Interviewer: The site on this target, a 5-hydroxyisourate hydrolase from Basidiomycota, has just one charged residue, a glutamate in a loop.

The target sequence is MPPARPPQSPITCHVLDSTSGKPAPDMRIRLDRLNTTGFVLQSQGVTDNDGRCSTLLPPGTVLEVGIFKITFFTSEYFTKRGILSFYPFVEIPFEVKSAEEHYHIPCLLSPYSYTTYRGS

The starting nanobody is EVQLVESGGGVVQPGGSLRLSCVASRISYKLGIVAWYRQTPGNQRDWLATIMIGGSTSYADSVKGRFTVSRDNAKNTVYLQMNSLRPEDTALYYCRDFINDYWGQGTLVTVSS

Co-folded model of the target and the binder:
């Protein structure tokens, strides 16, 4: 039996290829949380056909407060498509200050630049 | 290849209790964030509870106050304690590990009056 359709997690992300204006599908994503020994892997996922990953944690999950990091495996993505790019991957750290808030992390990506901002 | 293995399911009367366990099929695989789900035939899997690596827990409203998720890291095991069981809790129960998105095959819980 296939897995249930994934609901949104309290941490979500979205990747757009800013040169084409199209989503970046099939990109590996990892979520880490900082502790005393460094960043510790929490979850992994892959962007869907809309360039989104909303399955990192179940909806309703209460986050631990602290510093998290999403890693976008951008070089893998571009290499599979025959595109030269600069960054080996893109890491975007963010702080969870309230365990009940939703955190959305966008990445506007091109081969030689990226932009992120605090979404809602 | 790693699989998760659920155990502890069975038949219980309404108001009864069961404790489910979730382990990895390989001793070398350390469980990360684990969530419990349940499924009835023809329906999607419903999320029930999550335990974070740091021990924080979250619950769906349908089970809050009746179910408790816990972990024993020395045994690499996650538990779901289910109390005050109702006939609508009858389902196949799954655990899911989020490090590599592994699932178990499920353990059947039947609550019959």
């Amino acid at each position: 039996m296939p897995p249930a359709r994934p609901p949104q997690s309290p941490i979500t992300c979205h990747v757009l290829d800013s040169t084409s204006g199209k989503p970046a599908p099939d990109m590996r994503i990892r979520l880490d949380r900082l502790n005393t020994t460094g960043f510790v892997l929490q979850s992994q996922g892959v962007t869907d056909n809309d360039g989104r990953c909303s399955t990192l944690l179940p909806p309703g999950t209460v986050l631990e407060v602290g510093i998290f990091k999403i890693t976008f495996f951008t070089s893998e993505y571009f290499t599979k498509r025959g595109i030269l790019s600069f960054y080996p991957f893109v890491e975007i750290p963010f702080e969870v200050k309230s365990a009940e808030e939703h955190y959305h992390i966008p990445c506007l990506l091109s081969p030689y630049s990226y932009t992120t901002y605090r979404g809602s | 290849e790693v699989q998760l293995v659920e155990s502890g399911g069975g038949v219980v009367q309404p108001g009864g209790s069961l404790r489910l366990s979730c382990v990895a099929s390989r001793i070398s695989y350390k469980l990360g964030i684990v969530a419990w789900y349940r499924q009835t035939p023809g329906n999607q899997r419903d999320w029930l509870a999550t335990i974070m690596i740091g021990g924080s827990t979250s619950y769906a409203d349908s089970v809050k106050g009746r179910f408790t998720v816990s972990r024993d890291n020395a045994k690499n095991t996650v538990y779901l304690q289910m109390n005050s069981l109702r006939p609508e809790d009858t389902a196949l129960y799954y655990c899911r590990d989020f490090i590599n998105d592994y699932w178990g095959q499920g353990t059947l819980v039947t609550v019959s009056s």

With each chain numbered sequentially, not by an antibody scheme, how does the nanobody meet that glutamate?

Designer: The target's Glu64 faces CDR2, hydrogen bonding to the backbone of binder residues 54 to 56. Next to it, a target loop runs from Thr55 through Val62, with its leucines and Pro58 under the binder's Phe98. A target strand, Val40 to Gln44, mainly meets CDR3. All the structures and binding effects here are computed, not measured, and may be mistaken.

Interviewer: What happens with the binder's Gly55 to Asn, in CDR2?

Designer: Predicted affinity falls sharply. Glycine gives a backbone hydrogen bond to the target's Glu64, whereas the asparagine variant has no reliable placement. Its polar side chain may disturb the turn, but the contacts don't settle that.

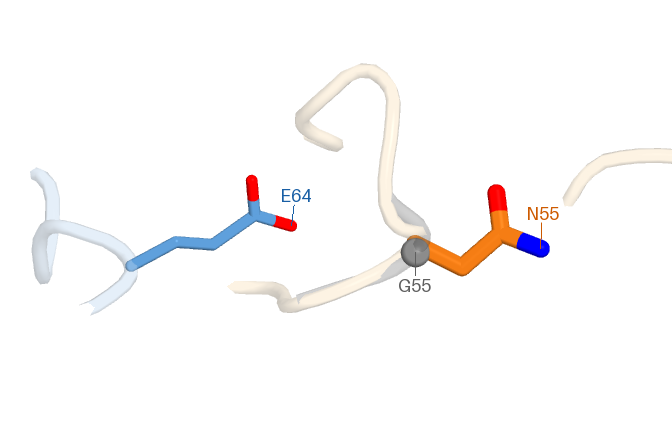
Gly55 to Asn, overlaid on the earlier pose near Glu64, with the old side chain gray, the new one orange and target residues blue. Each close-up shows one of several predicted models, with close polar atoms joined by dashes; a bond that most other predictions lack is treated as absent in the text.

Interviewer: And Phe98 to His, in CDR3?

Designer: That variant ranks lower, and its pose is uncertain. Phenylalanine rests on the target's Leu56, Leu57 and Pro58, while its backbone bonds to that of Gln44. A smaller, more polar ring probably suits this greasy patch less well.

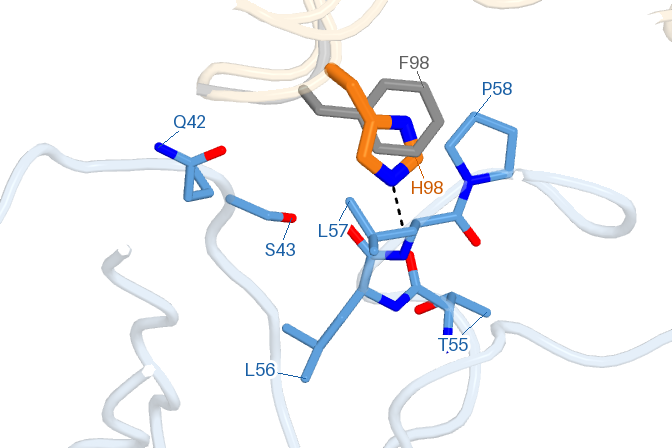
Phe98 to His among the target's Leu56, Leu57 and Pro58.

Interviewer: How about Arg96 to Ser, at the base of CDR3?

Designer: It is strongly disfavored by the calculation, with no dependable docking. The arginine only grazes the target's Thr55, so direct contact hardly explains the loss. It may help hold CDR3 in shape.

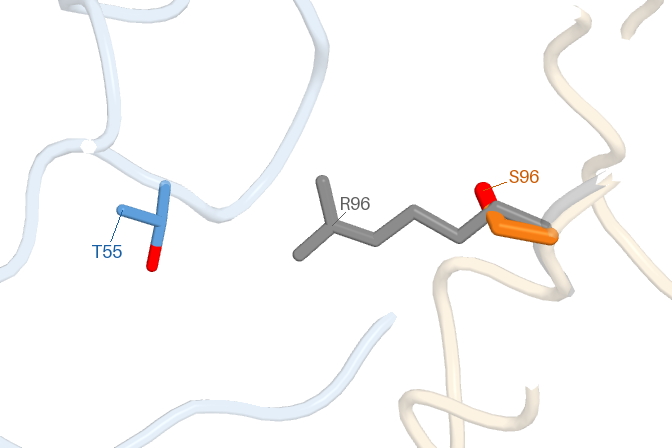
Arg96 to Ser, overlaid on the earlier pose near the target's Thr55.

Interviewer: Back in CDR2, what does Ser58 to Gly do?

Designer: Predicted affinity decreases, and the binding geometry becomes unclear. Serine lies against the target's Thr61 and Val62 and hydrogen bonds to the Val62 backbone. Glycine has no hydroxyl for that bond and may also loosen the binder's chain.

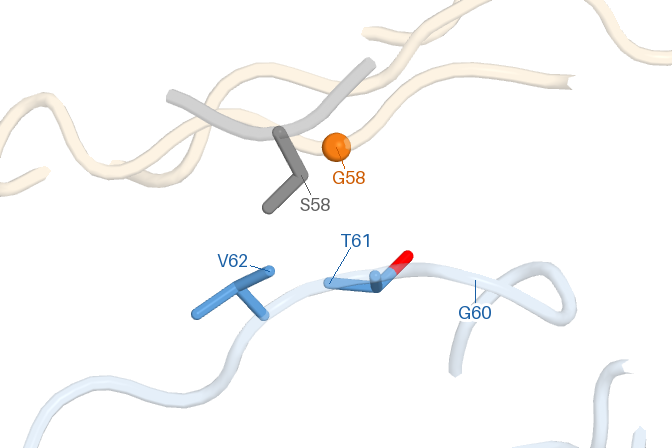
Ser58 to Gly beside the target's Gly60, Thr61 and Val62.

Interviewer: What about a larger ring, Phe98 to Trp?

Designer: It ranks far lower, without a trustworthy pose. Tryptophan offers more surface to the target's Leu56, Leu57 and Pro58, but may not fit where phenylalanine does. Together with histidine, it suggests that being aromatic is not enough.

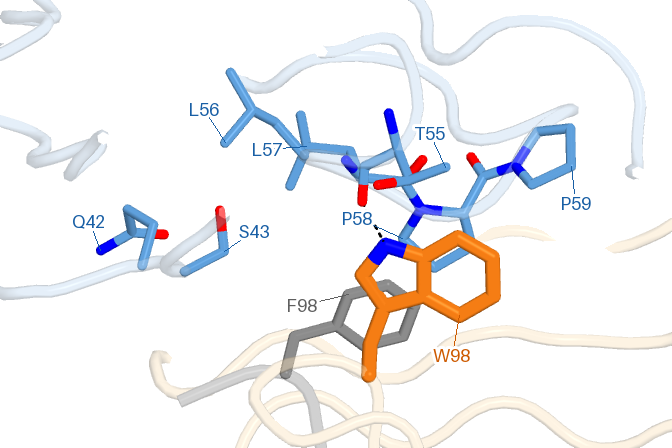
Phe98 to Trp beside the target's Leu56, Leu57, Pro58 and Pro59.

Interviewer: And Arg96 to Tyr?

Designer: This mutation is predicted to destabilize the complex, though less than serine does, and the placement is again doubtful. Tyrosine keeps bulk near the target's Thr55 but drops the charge. Perhaps both matter within the nanobody itself. The starting design remains the running best.

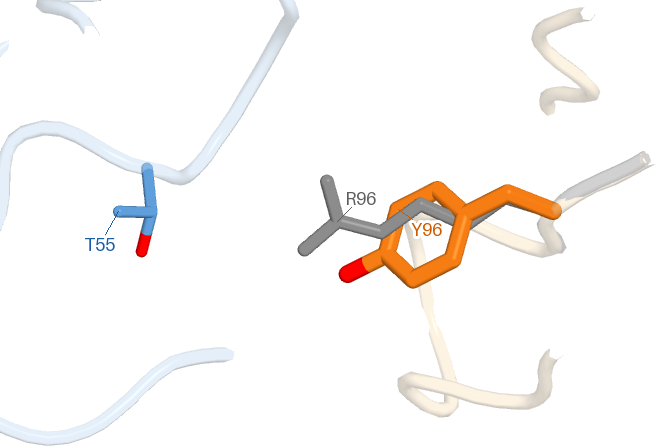
Arg96 to Tyr, overlaid on the earlier pose near the target's Thr55.

Interviewer: What if Gly55 to Leu comes together with Ile99 to Thr, in CDR3?

Designer: Predicted affinity rises, and both mutations enter the running best. Leucine keeps the backbone bond to the target's Glu64, so this position can take a side chain. Threonine, like isoleucine, sits against the target's Leu41 and Gln42, but it bonds to the Gln42 backbone, and the old bond to Gln44 goes.

Elsewhere, the binder's Ile33, Thr50 and Ile53 lose their packing against Leu57, Thr61 and Gln42, respectively. The new polar contact may help, but neither mutation can be credited alone.

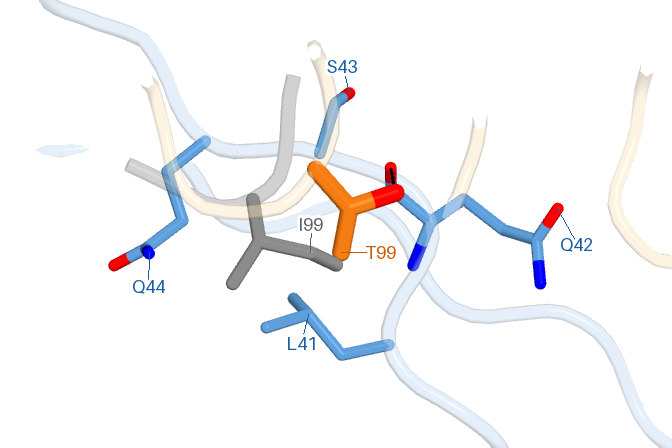
Ile99 to Thr along the target's Leu41, Gln42, Ser43 and Gln44.

Interviewer: On that background, how does Ser56 to Arg fare in CDR2?

Designer: It ranks higher and is carried forward. Serine contacts the target's Glu64 and has a backbone bond to it. Arginine loses that bond but stretches across both Val62 and Glu64, while the binder's Ile33 and Thr50 regain their packing. The longer side chain plausibly covers more surface. Its positive charge may also suit the glutamate, although no salt bridge is modelled.

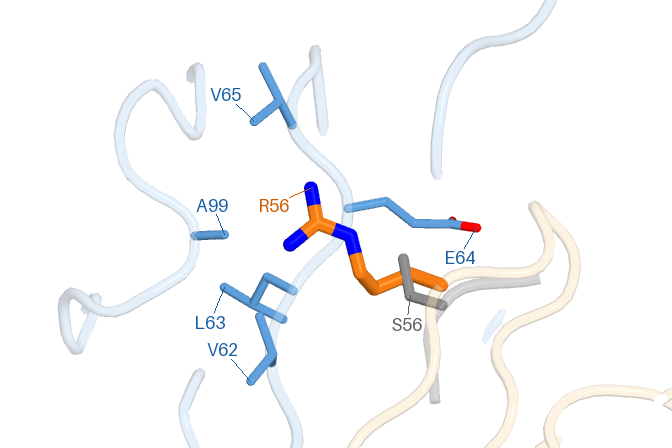
Ser56 to Arg near the target's Val62, Leu63 and Glu64.

Interviewer: What does Thr50 to Val do, also in CDR2?

Designer: The calculation disfavors it. Threonine both touches and hydrogen bonds to the target's Thr61. Valine, similar in shape, touches Thr61 and Pro58 but cannot make the bond, and the binder's Ser58 loses its packing on Val62. The hydroxyl seems worth more than the added nonpolar contact.

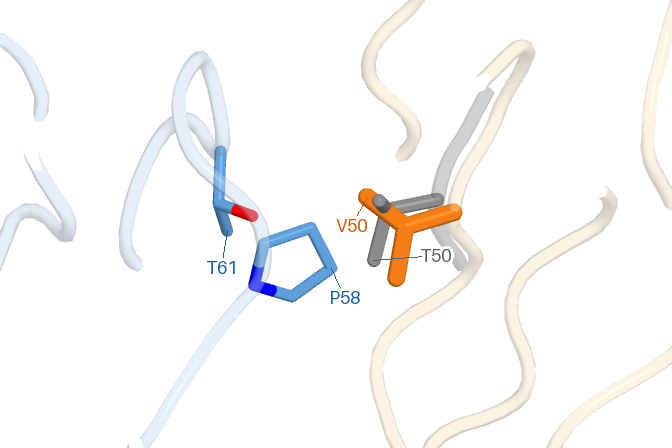
Thr50 to Val beside the target's Pro58 and Thr61.

Interviewer: How about Leu55 to Ile combined with Thr99 to Asn?

Designer: Predicted affinity drops steeply. Position 55 loses its backbone bond to the target's Glu64 and only brushes it. Asparagine keeps contact with the target's Leu41 and makes a backbone bond to Gln44, but gives up both the packing and the bond at Gln42. Two parts of the interface change, so this variant cannot apportion the loss.

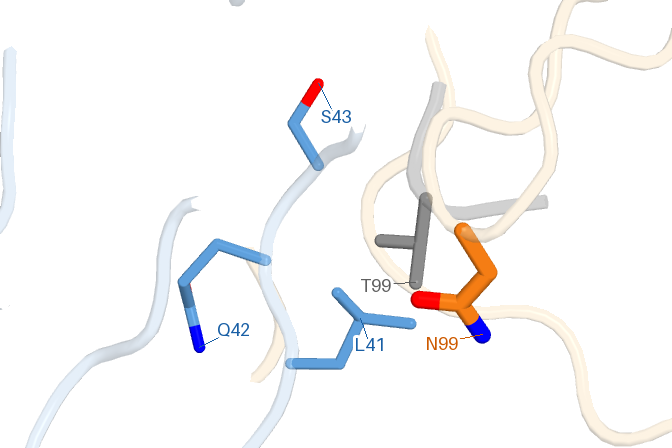
Thr99 to Asn beside the target's Leu41, Gln42 and Ser43.

Interviewer: And Met52 to Tyr, in CDR2?

Designer: That is predicted to destabilize the complex greatly, leaving no convincing pose. Methionine lies against the target's Glu64 with a slim, flexible side chain. A rigid, bulky ring may crowd the place where CDR2 meets the target loop.

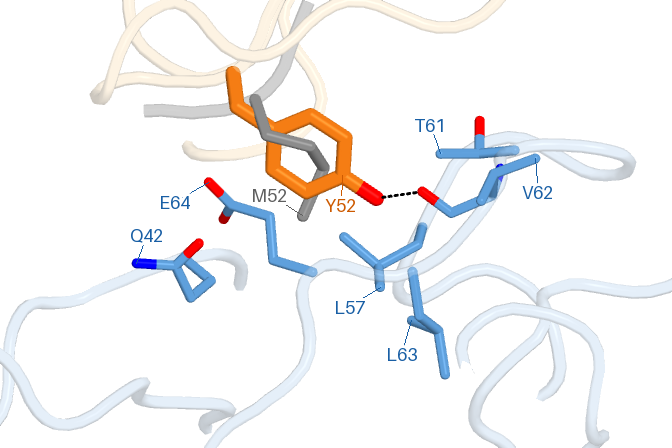
Met52 to Tyr near the target's Thr61, Val62, Leu63 and Glu64.

Interviewer: What comes of Thr99 to Asp?

Designer: It ranks much lower, and where it docks is uncertain. Threonine nestles against the target's Leu41 and Gln42 and bonds to the Gln42 backbone. Aspartate would bring a negative charge beside a leucine and a strand backbone, probably shedding water with little in return.

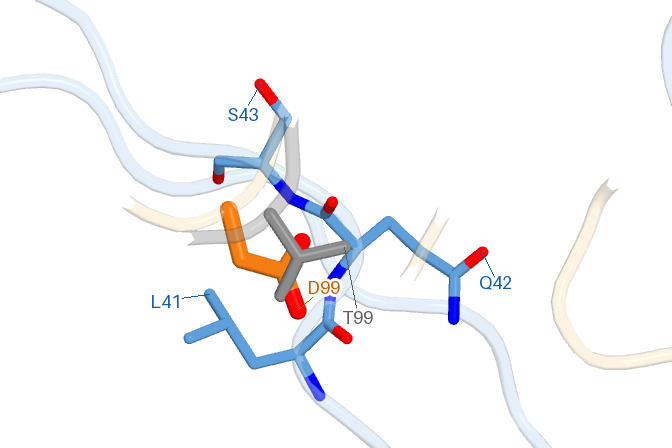
Thr99 to Asp, overlaid on the earlier pose by the target's Leu41, Gln42 and Ser43.

Interviewer: And Leu55 to Ile by itself?

Designer: Predicted affinity decreases. The backbone bond to the target's Glu64 survives, so the contacts offer no explanation. Branching close to the backbone may suit this turn less well. The loss is milder than with Thr99 to Asn included, suggesting that asparagine adds a cost of its own.

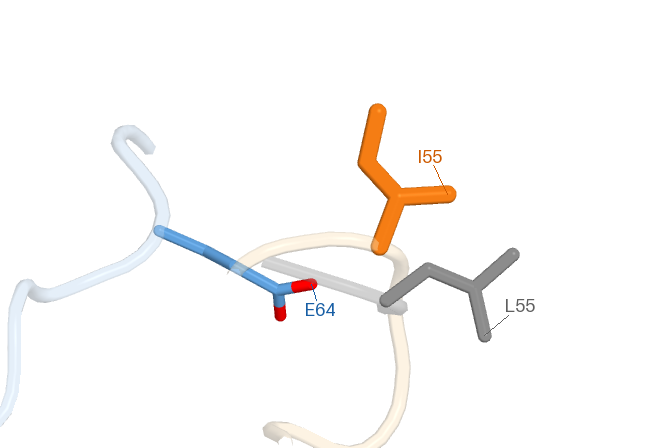
Leu55 to Ile beside the target's Glu64.

Interviewer: What about Thr50 to Ser?

Designer: It is disfavored by the calculation. Serine keeps the hydrogen bond to the target's Thr61, but its packing shifts to Pro58. The binder's Met52 picks up Thr61, while Ile33 loses Leu57 and Ser58 loses its packing on Val62. Taken with valine, this suggests that threonine's hydroxyl and methyl both matter.

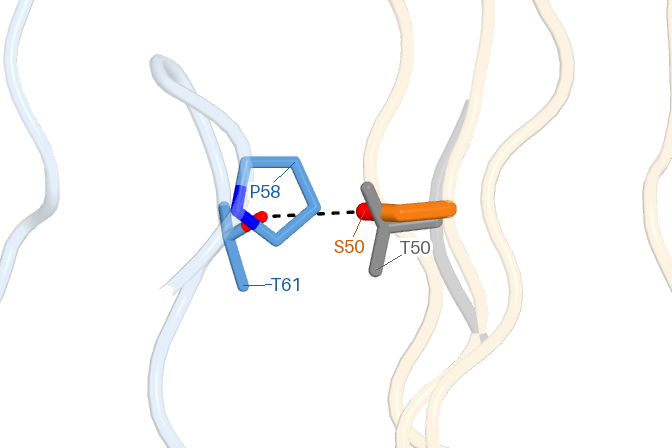
Thr50 to Ser beside the target's Pro58 and Thr61.

Interviewer: Suppose Arg56 to Phe is paired with Phe98 to Tyr?

Designer: The pair ranks far below the running best and cannot be placed with confidence. It replaces a flexible, charged side chain over the target's Val62 and Glu64 with a neutral ring, and adds a hydroxyl near the target's Leu56, Leu57 and Pro58. Either mutation, or both, could be responsible.

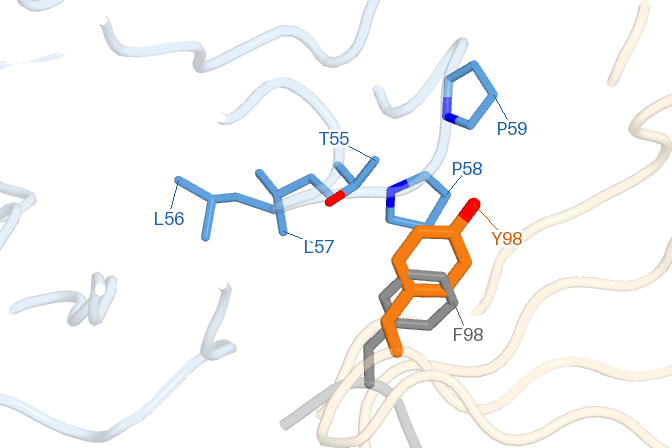
Phe98 to Tyr beside the target's Leu56, Leu57, Pro58 and Pro59.

Interviewer: What happens with Thr99 to Ala?

Designer: Predicted affinity increases, making this the running best. Alanine gives up threonine's packing on the target's Gln42 but still touches Leu41. Its backbone now hydrogen bonds to the Gln42 backbone and to Gln44, and the binder's Asn100 regains a bond to Gln44.

A small side chain probably lets CDR3 settle against the strand, with the main chain supplying the polar contacts. That also fits the poor predictions for the larger, polar asparagine and aspartate.

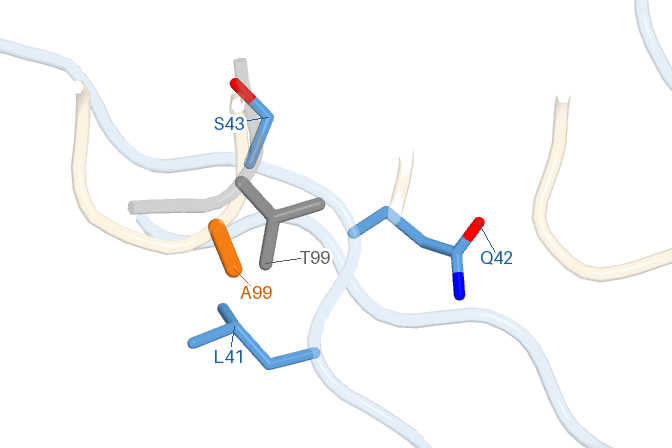
Thr99 to Ala along the target's Leu41, Gln42 and Ser43.

Interviewer: And Gly54 to Pro, in CDR2?

Designer: The calculation disfavors it heavily and gives no reliable pose. Glycine's backbone hydrogen bonds to the target's Glu64. Proline has no amide hydrogen to donate and restricts the backbone, so it likely disrupts both the bond and the turn.

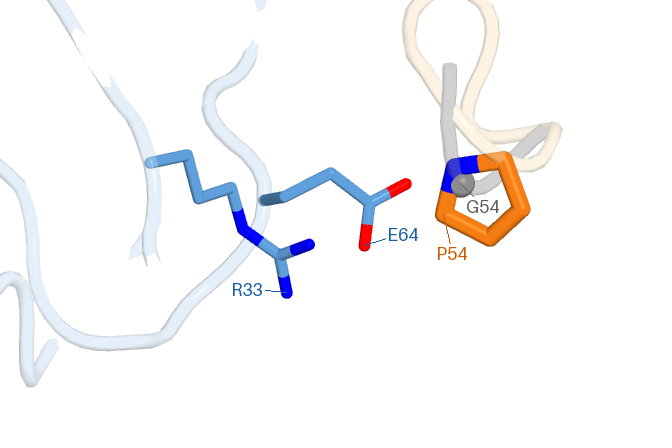
Gly54 to Pro near the target's Arg33 and Glu64.

Interviewer: What about reverting, with Arg56 to Ser?

Designer: Predicted affinity falls. Serine still touches the target's Glu64 but no longer reaches Val62. This agrees with the opposite mutation earlier, and suggests that arginine remains useful with alanine at binder position 99.

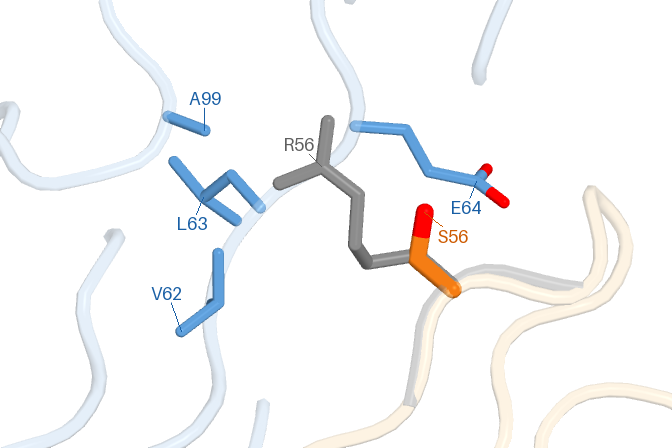
Arg56 to Ser near the target's Val62, Leu63 and Glu64.

Interviewer: And Ile53 to Leu, in CDR2, together with Phe98 to Leu?

Designer: That variant ranks far lower, with an unresolved pose. Ile53 only skims the target's Val40, Leu41, Gln42 and Glu64, whereas Phe98 lies squarely on Leu56, Leu57 and Pro58. Losing the flat ring is a plausible cause, given the other mutations there, but the two effects aren't separated.

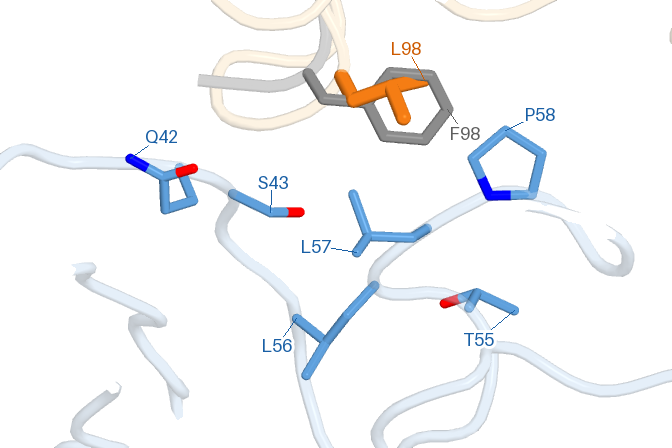
Phe98 to Leu, overlaid on the earlier pose by the target's Leu56, Leu57 and Pro58.

Interviewer: Which design ranks highest overall?

Designer: The one carrying Gly55 to Leu, Ser56 to Arg and Ile99 to Ala, reached by way of threonine. It ranks far above the start and has a confidently modelled interface.

Its sequence is EVQLVESGGGVVQPGGSLRLSCVASRISYKLGIVAWYRQTPGNQRDWLATIMIGLRTSYADSVKGRFTVSRDNAKNTVYLQMNSLRPEDTALYYCRDFANDYWGQGTLVTVSS

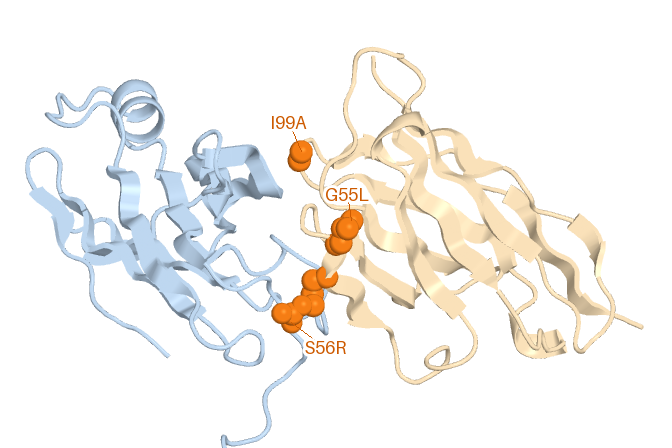
The whole final complex, with the target pale blue, the binder pale orange and side chains that differ from the start as orange spheres.

Interviewer: So what does this target want from a binder?

Designer: Around the target's Glu64, the predictions favor a CDR2 turn that offers backbone hydrogen bonds, with glycine at 54, leucine at 55 and a flexible methionine at 52. Arginine at 56 extends the contact to Val62. The target's Thr61 and Val62 suit small hydroxyl side chains, threonine at 50 and serine at 58.

For the target's Leu56, Leu57 and Pro58, the preference is phenylalanine at 98, flanked by the binder's Ile33 and Trp47, which no variant changes. Along the strand from Leu41 to Gln44, the calculation favors a small alanine at 99, whose backbone makes the bonds, with Asn100 beside it. Arginine is preferred at 96 despite its slight contact.

The predictions argue against proline at 54, asparagine or isoleucine at 55, a bulky ring at 52, a larger or more polar ring at 98, and aspartate or probably asparagine at 99. They also disfavor removing the hydroxyl at 50 or 58, or the methyl at 50.